Side-chain swaps in a nanobody against a carboxypeptidase regulatory-like domain-containing protein

The target is a carboxypeptidase regulatory-like domain-containing protein from Actinomycetota.

Target sequence: MRALAALAAVIAASSAGAATSSSGLRGLVMRGPNTPVCTAEQPCSEPAKNVTLVFSRNGQVVRRAKTNDQGRYRVALAPGLYVVRLTPKPNIGRGLEPVRARVVRARFRRVDFSIDTGIR

Starting nanobody, numbered sequentially along the chain: EVQLVESGGGLVQPGGSLRLSCAASGYTGSIYTTGWYRQAPGKGREFVAAINRDGDTAYADSVKGRFTISRDNSKNTVYLQMNSLRAEDTAVYYCAAQLSWFSPGWYWGQGTQVTVSS

The predicted pose of the binder on its target:
């Protein structure tokens, strides 16, 4: 007989945490173009830092994710198809693409977004 | 996978003309920007001209009015018409392309020599 029986109860508590973090999206958000014509010497895009993506399903906001200083995001979402928008809404340009993202079970799928400024 | 092949370089006298070609292959979809760059001996590579998917163009100040970039989508080929050539235009000319404006990578050709000399 061992005092490890109480440790088994602690292990059971830890299994609940693992079930909640198994799916979502991650990636990079880029903004541009900042000129009509890009060159190899002067890139026309940049990471979209500190922007908020809003993930909705069935017309309801489910979650928001904010990009970091490198334009990267990670968001936990249940499997399904989400409509994705940028907030605040851009005034001009084509805005965020893609506007839909599919989350699959058991992984954080990479989806990169672009924010088209409309400069052409 | 994307391949760019330059052609049309050669030796020409000052005041002459050449047309460079850049044929692209090995990609799906479209190219957002194609451009020409040049490198003279002992110098860094510099921008010459570029054309985007919508037909907008940009030129280095040193070539404006003398060089014209154009595209033939049926041949997946971009051209650089070089008129009123000068000795300082002597360089290896490289074609470079970018698939999307938000992609960080550029694809480069092998280069073609242009020599402007008496």
């Amino acid at each position: 007989m061992r005092a490890l029986a109480a440790l088994a109860a602690v292990i059971a508590a830890s299994s609940a945490g693992a079930a909640t973090s198994s799916s979502g999206l991650r990636g990079l958000v880029m903004r541009g173009p900042n000129t009509p014509v890009c060159t190899a010497e002067q890139p026309c895009s940049e990471p979209a830092k500190n922007v908020t993506l809003v993930f909705s399903r069935n017309g309801q906001v489910v979650r928001r994710a904010k990009t970091n200083d490198q334009g990267r995001y990670r968001v936990a979402l249940a499997p399904g198809l989400y409509v994705v928008r940028l907030t605040p809404k851009p005034n001009i340009g084509r805005g965020l693409e893609p506007v839909r993202a599919r989350v699959v079970r058991a992984r954080f799928r990479r989806v990169d977004f672009s924010i088209d400024t409309g400069i052409r | 996978e994307v391949q760019l092949v330059e052609s049309g370089g050669g030796l020409v006298q000052p005041g002459g003309s050449l047309r460079l070609s850049c044929a692209a292959s090995g990609y799906t979809g479209s190219i957002y920007t194609t451009g020409w760059y040049r490198q003279a001996p002992g110098k860094g590579r510099e921008f010459v001209a570029a054309i985007n998917r919508d037909g907008d163009t940009a030129y280095a100040d040193s070539v404006k009015g003398r060089f014209t970039i154009s595209r033939d989508n049926s041949k997946n080929t971009v051209y650089l018409q070089m008129n009123s050539l000068r000795a300082e235009d002597t360089a290896v000319y490289y074609c470079a392309a970018q698939l999307s404006w938000f992609s960080p990578g550029w694809y480069w050709g092998q280069g073609t020599q242009v020599t402007v000399s008496s």

All structures and binding outcomes described here are computed predictions, with no affinity measurements behind them.

The first trial makes two swaps in the binder's CDR2, A50I and T57R. According to the prediction, this variant binds worse than its parent, the starting design. Ala50 lightly touches target Val37 and Cys38, and Thr57 grazes Val37. Larger side chains may crowd this stretch, but the variant cannot be placed reliably on the target, and neither swap can be singled out.

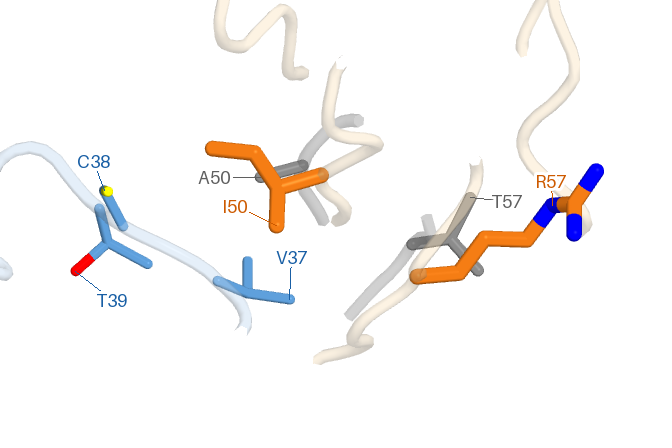
A50I and T57R beside target Val37, Cys38 and Thr39, with old side chains gray, new ones orange and target residues blue. These views use one predicted model apiece and draw its polar contacts as dashes; only those that persist from model to model count as bonds in the text.

P104T, in CDR3, yields a binder predicted to grip the target about as firmly as the parent. Pro104 has no stable contact, and the threonine only brushes target Met30, apparently too little to matter. The swap is not kept.

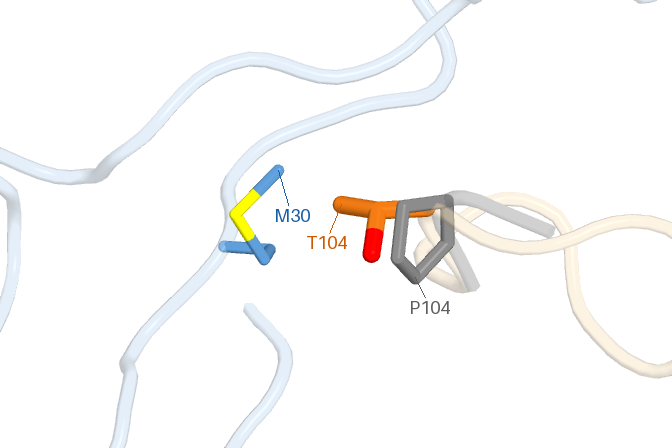
P104T with target Met30.

For T33F in CDR1 together with W106T in CDR3, the model expects binding to fall sharply. In the parent, Thr33 skims target Val37 and Cys38, while Trp106 lies against Cys38, Thr39 and Ala40. The variant has no dependable pose. Threonine cannot cover the area of an indole ring, and phenylalanine may be too bulky at position 33, so either swap could contribute.

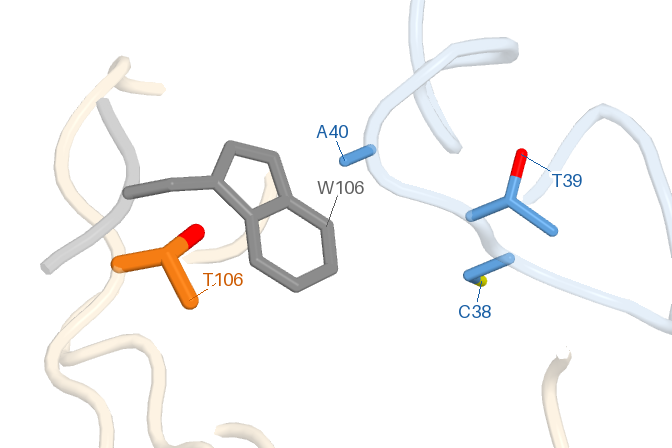
W106T with target Cys38, Thr39 and Ala40.

The next trial is Y32T, in CDR1. Think of it as a downgrade to predicted binding. Tyr32 rests on target Cys38, and with threonine in its place the model finds no convincing arrangement of the complex. Because this swap stands alone, it suggests that the tyrosine supplies packing or loop support that a short side chain cannot.

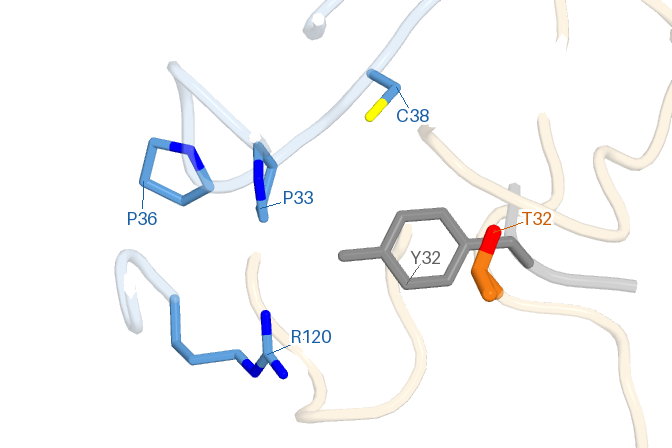
Y32T with target Pro33, Pro36, Cys38 and Arg120.

Relative to the parent, Y32F with T33R makes the modelled interaction much weaker. Both original residues sit by target Cys38, and the new contacts are too uncertain to describe. Phenylalanine keeps the ring and loses only a hydroxyl, whereas arginine adds length and charge. Chemistry makes T33R the likelier cause, although the trial does not separate them.

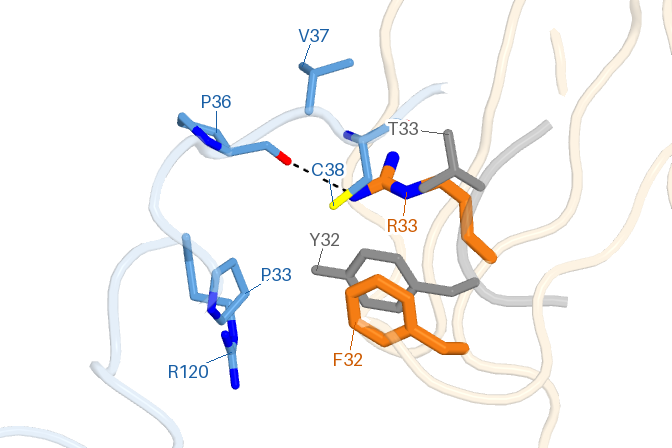
Y32F and T33R with target Pro33, Pro36, Val37, Cys38 and Arg120.

T33I is then paired with N52S in CDR2. According to the prediction, the variant binds worse than the parent. Ile33 packs against target Val37 and Cys38 more fully than threonine does. However, Asn52 hydrogen-bonds to the backbone of target Pro36, and the shorter serine merely grazes Pro36 and Val37. The lost bond may outweigh the added packing, if that packing helps at all.

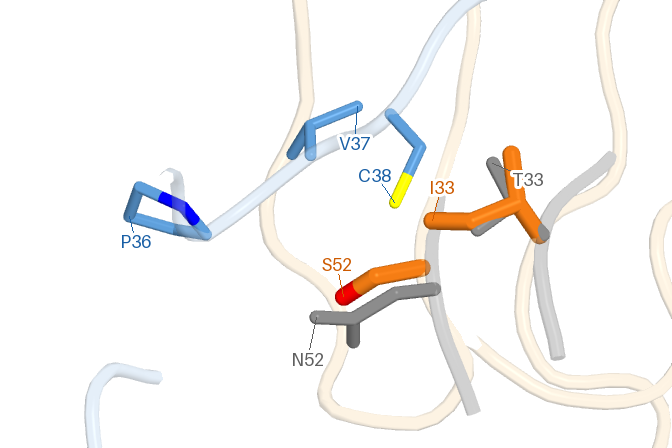
T33I and N52S with target Pro36, Val37 and Cys38.

Y32S with N52D yields a binder expected to grip far less firmly than the parent. No reliable pose emerges, so any explanation rests on the old contacts. Serine removes the ring that meets target Cys38, and aspartate, though shaped like asparagine, lacks the amide that could donate a hydrogen bond to the carbonyl of target Pro36.

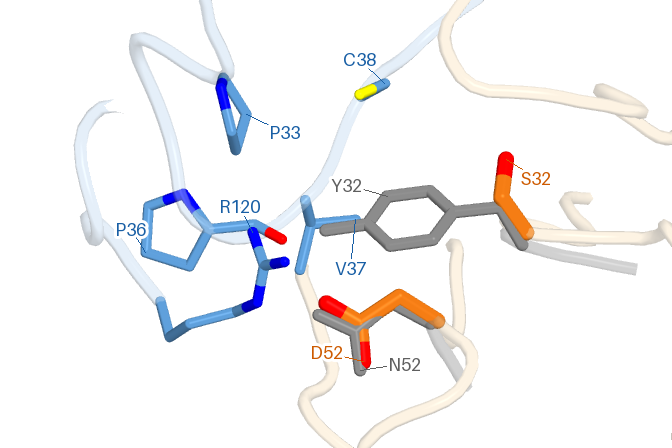
Y32S and N52D laid onto the parent's pose, with target Pro33, Pro36, Val37, Cys38 and Arg120.

For T33F combined with A58Q in CDR2, the model expects binding to fall steeply. Ala58 sits against target Val37, a nonpolar contact that glutamine may suit poorly, though the variant's placement is unresolved. Both pairs containing T33F fare badly, which casts suspicion on the ring without isolating it. The starting design remains the parent.

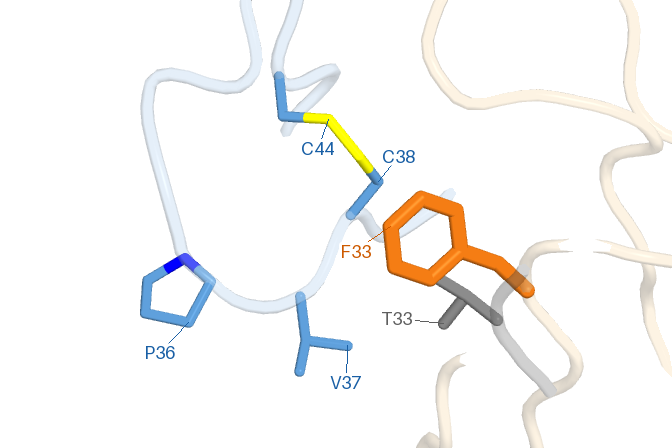
T33F with target Pro36, Val37, Cys38 and Cys44.

The following trial joins D56S in CDR2 to F102L in CDR3. Think of the pair as an upgrade to predicted binding. Leu102 packs against target Met30 and Ser114, as phenylalanine does, and Ser56 keeps the aspartate's faint contacts with target Val37 and Arg120 but not Pro36. Elsewhere, binder Asp54 gains packing against Arg120, while Trp101 loses its backbone hydrogen bond to target Ser45. These shifts do not clearly explain the gain or assign it to either swap. Both are carried forward.

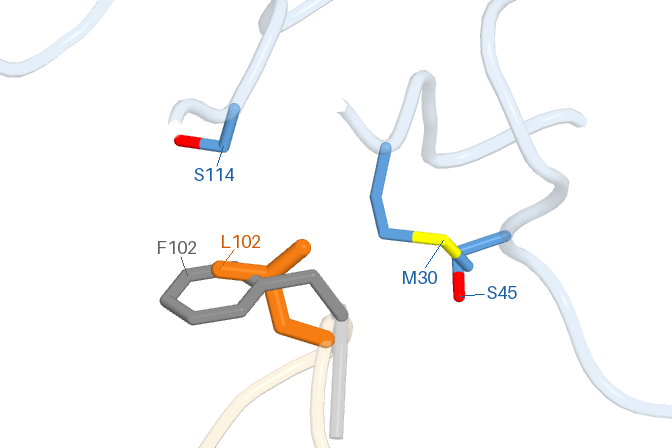
F102L with target Met30, Ser45 and Ser114.

Relative to this new parent, D54Y in CDR2 makes the computed interaction stronger. Asp54 forms a salt bridge with target Arg120; tyrosine replaces it with a hydrogen bond and still packs against the arginine. Binder Gln98 also comes to rest on target Cys38. An aromatic ring offers arginine a broad surface and costs less to remove from water than a carboxylate, which may explain why the charge is dispensable. Tyr54 joins the parent.

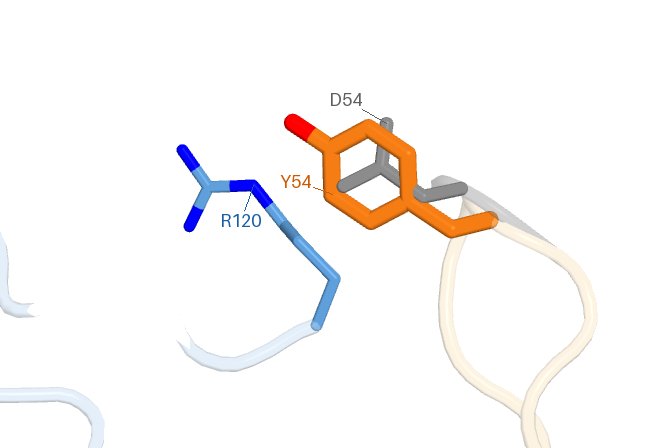
D54Y with target Arg120.

According to the prediction, the L102I variant binds much as the parent does. Isoleucine keeps the contact with target Ser114 but gives up Met30, while binder Trp101 regains its backbone hydrogen bond to target Ser45. The loss and gain may roughly cancel, and leucine stays.

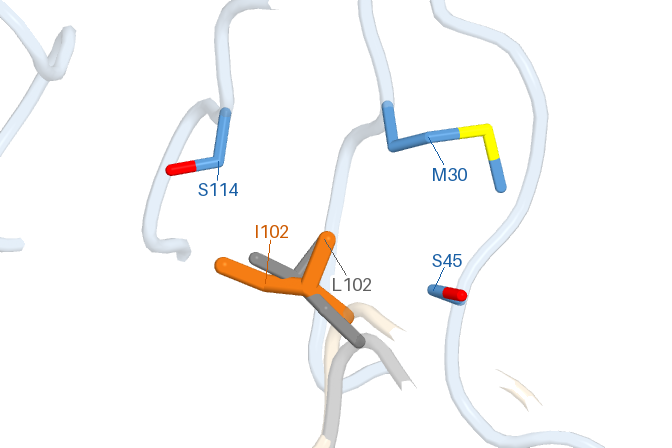
L102I with target Met30, Ser45 and Ser114.

W101T with L102T, both in CDR3, yields a binder predicted to grip less firmly than the parent. Trp101 spreads across target Arg31, Gly32, Pro33, Ser45 and Asp116. Thr101 instead meets target Pro33, Cys38 and Cys44 and forms a backbone hydrogen bond to Ser45, while Thr102 keeps Met30 and Ser114 and adds Arg31 and Ser45. The loop stays engaged, but small polar side chains probably bury less nonpolar surface than the pair they replace.

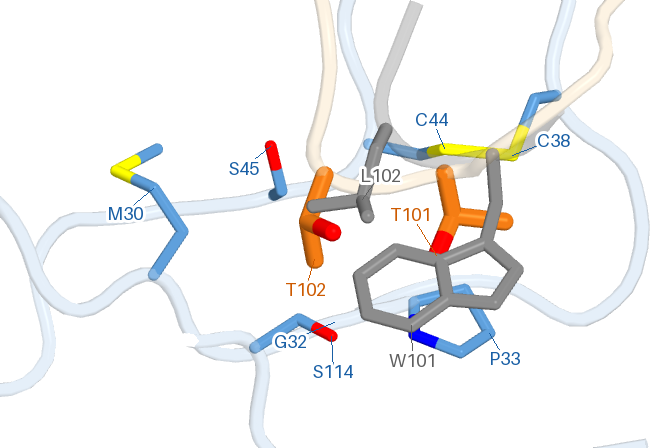
W101T and L102T with target Met30, Gly32, Pro33, Cys38, Cys44, Ser45 and Ser114.

For Y32K, the model expects binding to fall. Lysine makes no lasting contact where tyrosine leans on target Cys38, and binder Gln98 loses its hold on that cysteine too. A long, flexible side chain thus fails to replace the tyrosine, just as a short one does, which points to the value of the ring.

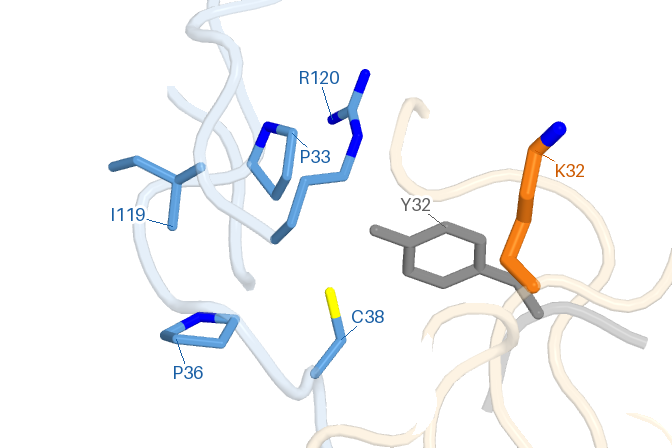
Y32K with target Pro33, Pro36, Cys38, Ile119 and Arg120.

The neighboring swap T33Y is tried alone. Think of it as a large downgrade to predicted binding. Tyrosine packs against target Val37, Cys38 and Cys44, where threonine makes only glancing contact. Yet binder Tyr32 leaves Cys38, framework Phe47 loses its backbone hydrogen bond to target Glu41, and Tyr54 loses its bond to target Arg120. The ring seems to gain its own contacts by displacing the rest of the binder, consistent with the poor results of the other variants that enlarge position 33.

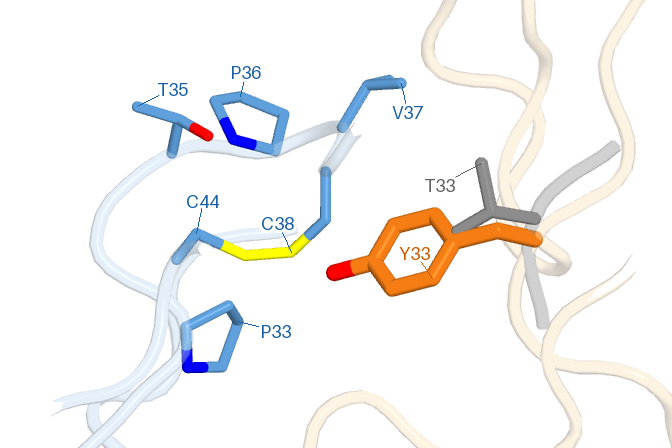
T33Y with target Pro33, Thr35, Pro36, Val37, Cys38 and Cys44.

Relative to the parent, P104T with G105F in CDR3 makes the predicted interaction stronger. Neither original residue contacts the target consistently. Thr104 now lies against target Pro43 and binder Trp101 reaches target Ile115, although Phe105 has no steady contact of its own. Since P104T alone is neutral in the starting design, replacing the flexible glycine may reshape the loop so that threonine becomes useful. The parent has also changed since that trial, so the credit remains uncertain. Both swaps are kept.

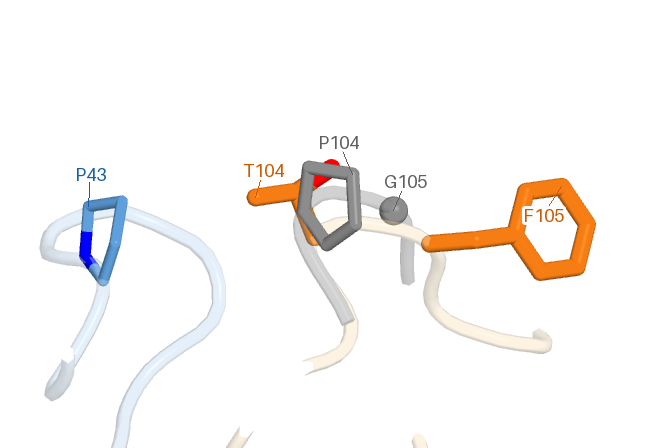
P104T and G105F with target Pro43.

According to the prediction, the variant with Y32G and N52R binds far worse than the updated parent. Arg52 preserves the hydrogen bond to the backbone of target Pro36 and adds one to that of Ile119, but Gly32 loses target Cys38. The binder also gives up the Tyr54 bond to Arg120, the packing of Gln98 on Cys38 and that of Thr104 on Pro43. An extra hydrogen bond apparently cannot offset such widespread loosening.

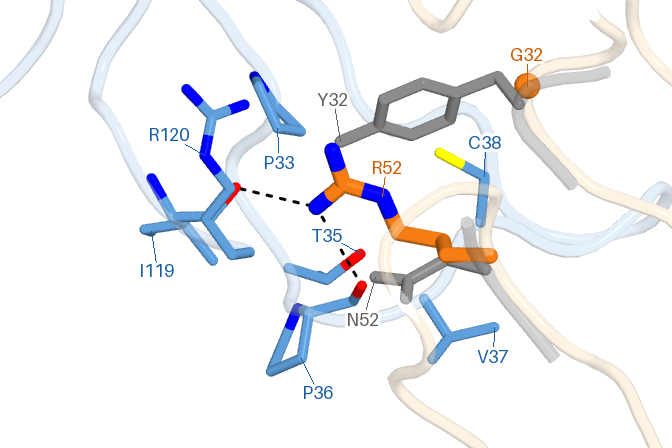
Y32G and N52R with target Pro33, Thr35, Pro36, Val37, Cys38, Ile119 and Arg120.

T57E with A58I yields a binder expected to grip about as firmly as the parent. Glu57 brushes target Val37 as threonine does, and Ile58 packs against it as alanine does. Binder Asn52 gains contact with Val37, while Trp101 loses target Ile115. This part of CDR2 seems to accept the larger side chains without net benefit, and the parent is unchanged.

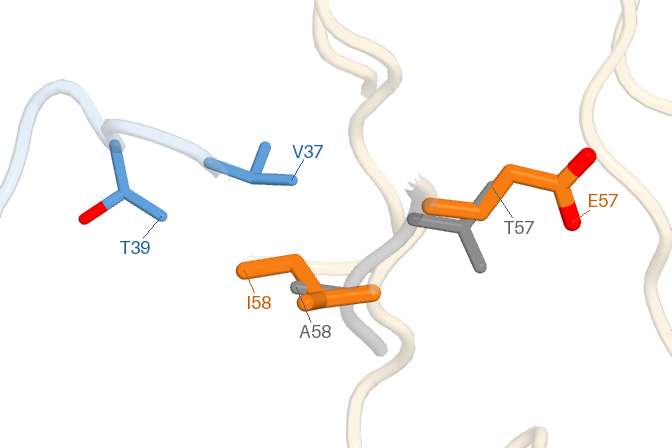
T57E and A58I with target Val37 and Thr39.

For Y32L with S56Q, the model expects binding to fall markedly. In the current parent, Ser56 hydrogen-bonds to the backbone of target Arg120; glutamine keeps that bond and adds packing. Leu32, however, loses target Cys38, and the Tyr54 hydrogen bond and the packing by binder Gln98 and Thr104 disappear. The same losses accompany the variant containing Y32G, suggesting that removal of Tyr32 is the common cause and that hydrophobicity alone is insufficient there.

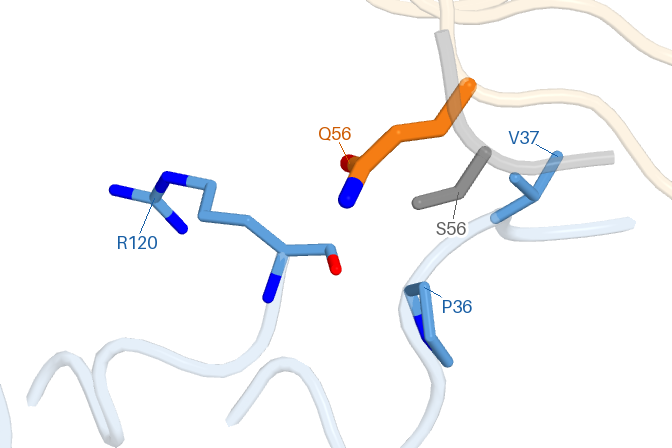
S56Q with target Pro36, Val37 and Arg120.

The best design overall carries D54Y, D56S, F102L, P104T and G105F. It is predicted to bind far better than the starting nanobody, and its interface is modelled with confidence.

Final sequence: EVQLVESGGGLVQPGGSLRLSCAASGYTGSIYTTGWYRQAPGKGREFVAAINRYGSTAYADSVKGRFTISRDNSKNTVYLQMNSLRAEDTAVYYCAAQLSWLSTFWYWGQGTQVTVSS

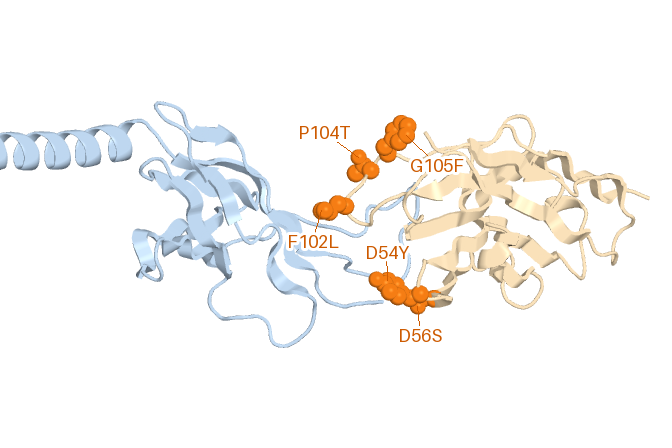
The final complex, with the target pale blue, the binder pale orange and side chains that differ from the start as orange spheres.

The predictions favor a binder that surrounds the target loop from Pro36 to Glu41 with aromatic side chains and hydrogen-bonds to its backbone. Binder Tyr32, Gln98 and Trp106 meet target Cys38, while framework Tyr37, Phe47 and Trp108, which no trial varies, cover target Thr39 to Glu41. The clearest preferences are for tyrosine at binder position 32 and a small residue such as threonine at 33. Asn52 supplies a bond to the target backbone and appears worth keeping, although it is only ever changed alongside another residue.

On either side of that core, the predictions favor Tyr54 and Ser56 over two aspartates facing target Arg120, and the broad ring of Trp101 beside leucine or isoleucine at 102 against the target's strands. Thr104 and Phe105 are favored as a pair, while position 58 tolerates alanine or isoleucine against target Val37. The changes to avoid are replacing Tyr32, adding bulk at position 33 and reducing positions 101 and 102 to small polar residues. More generally, the predictions disfavor a new local contact that comes at the expense of established ones across the interface.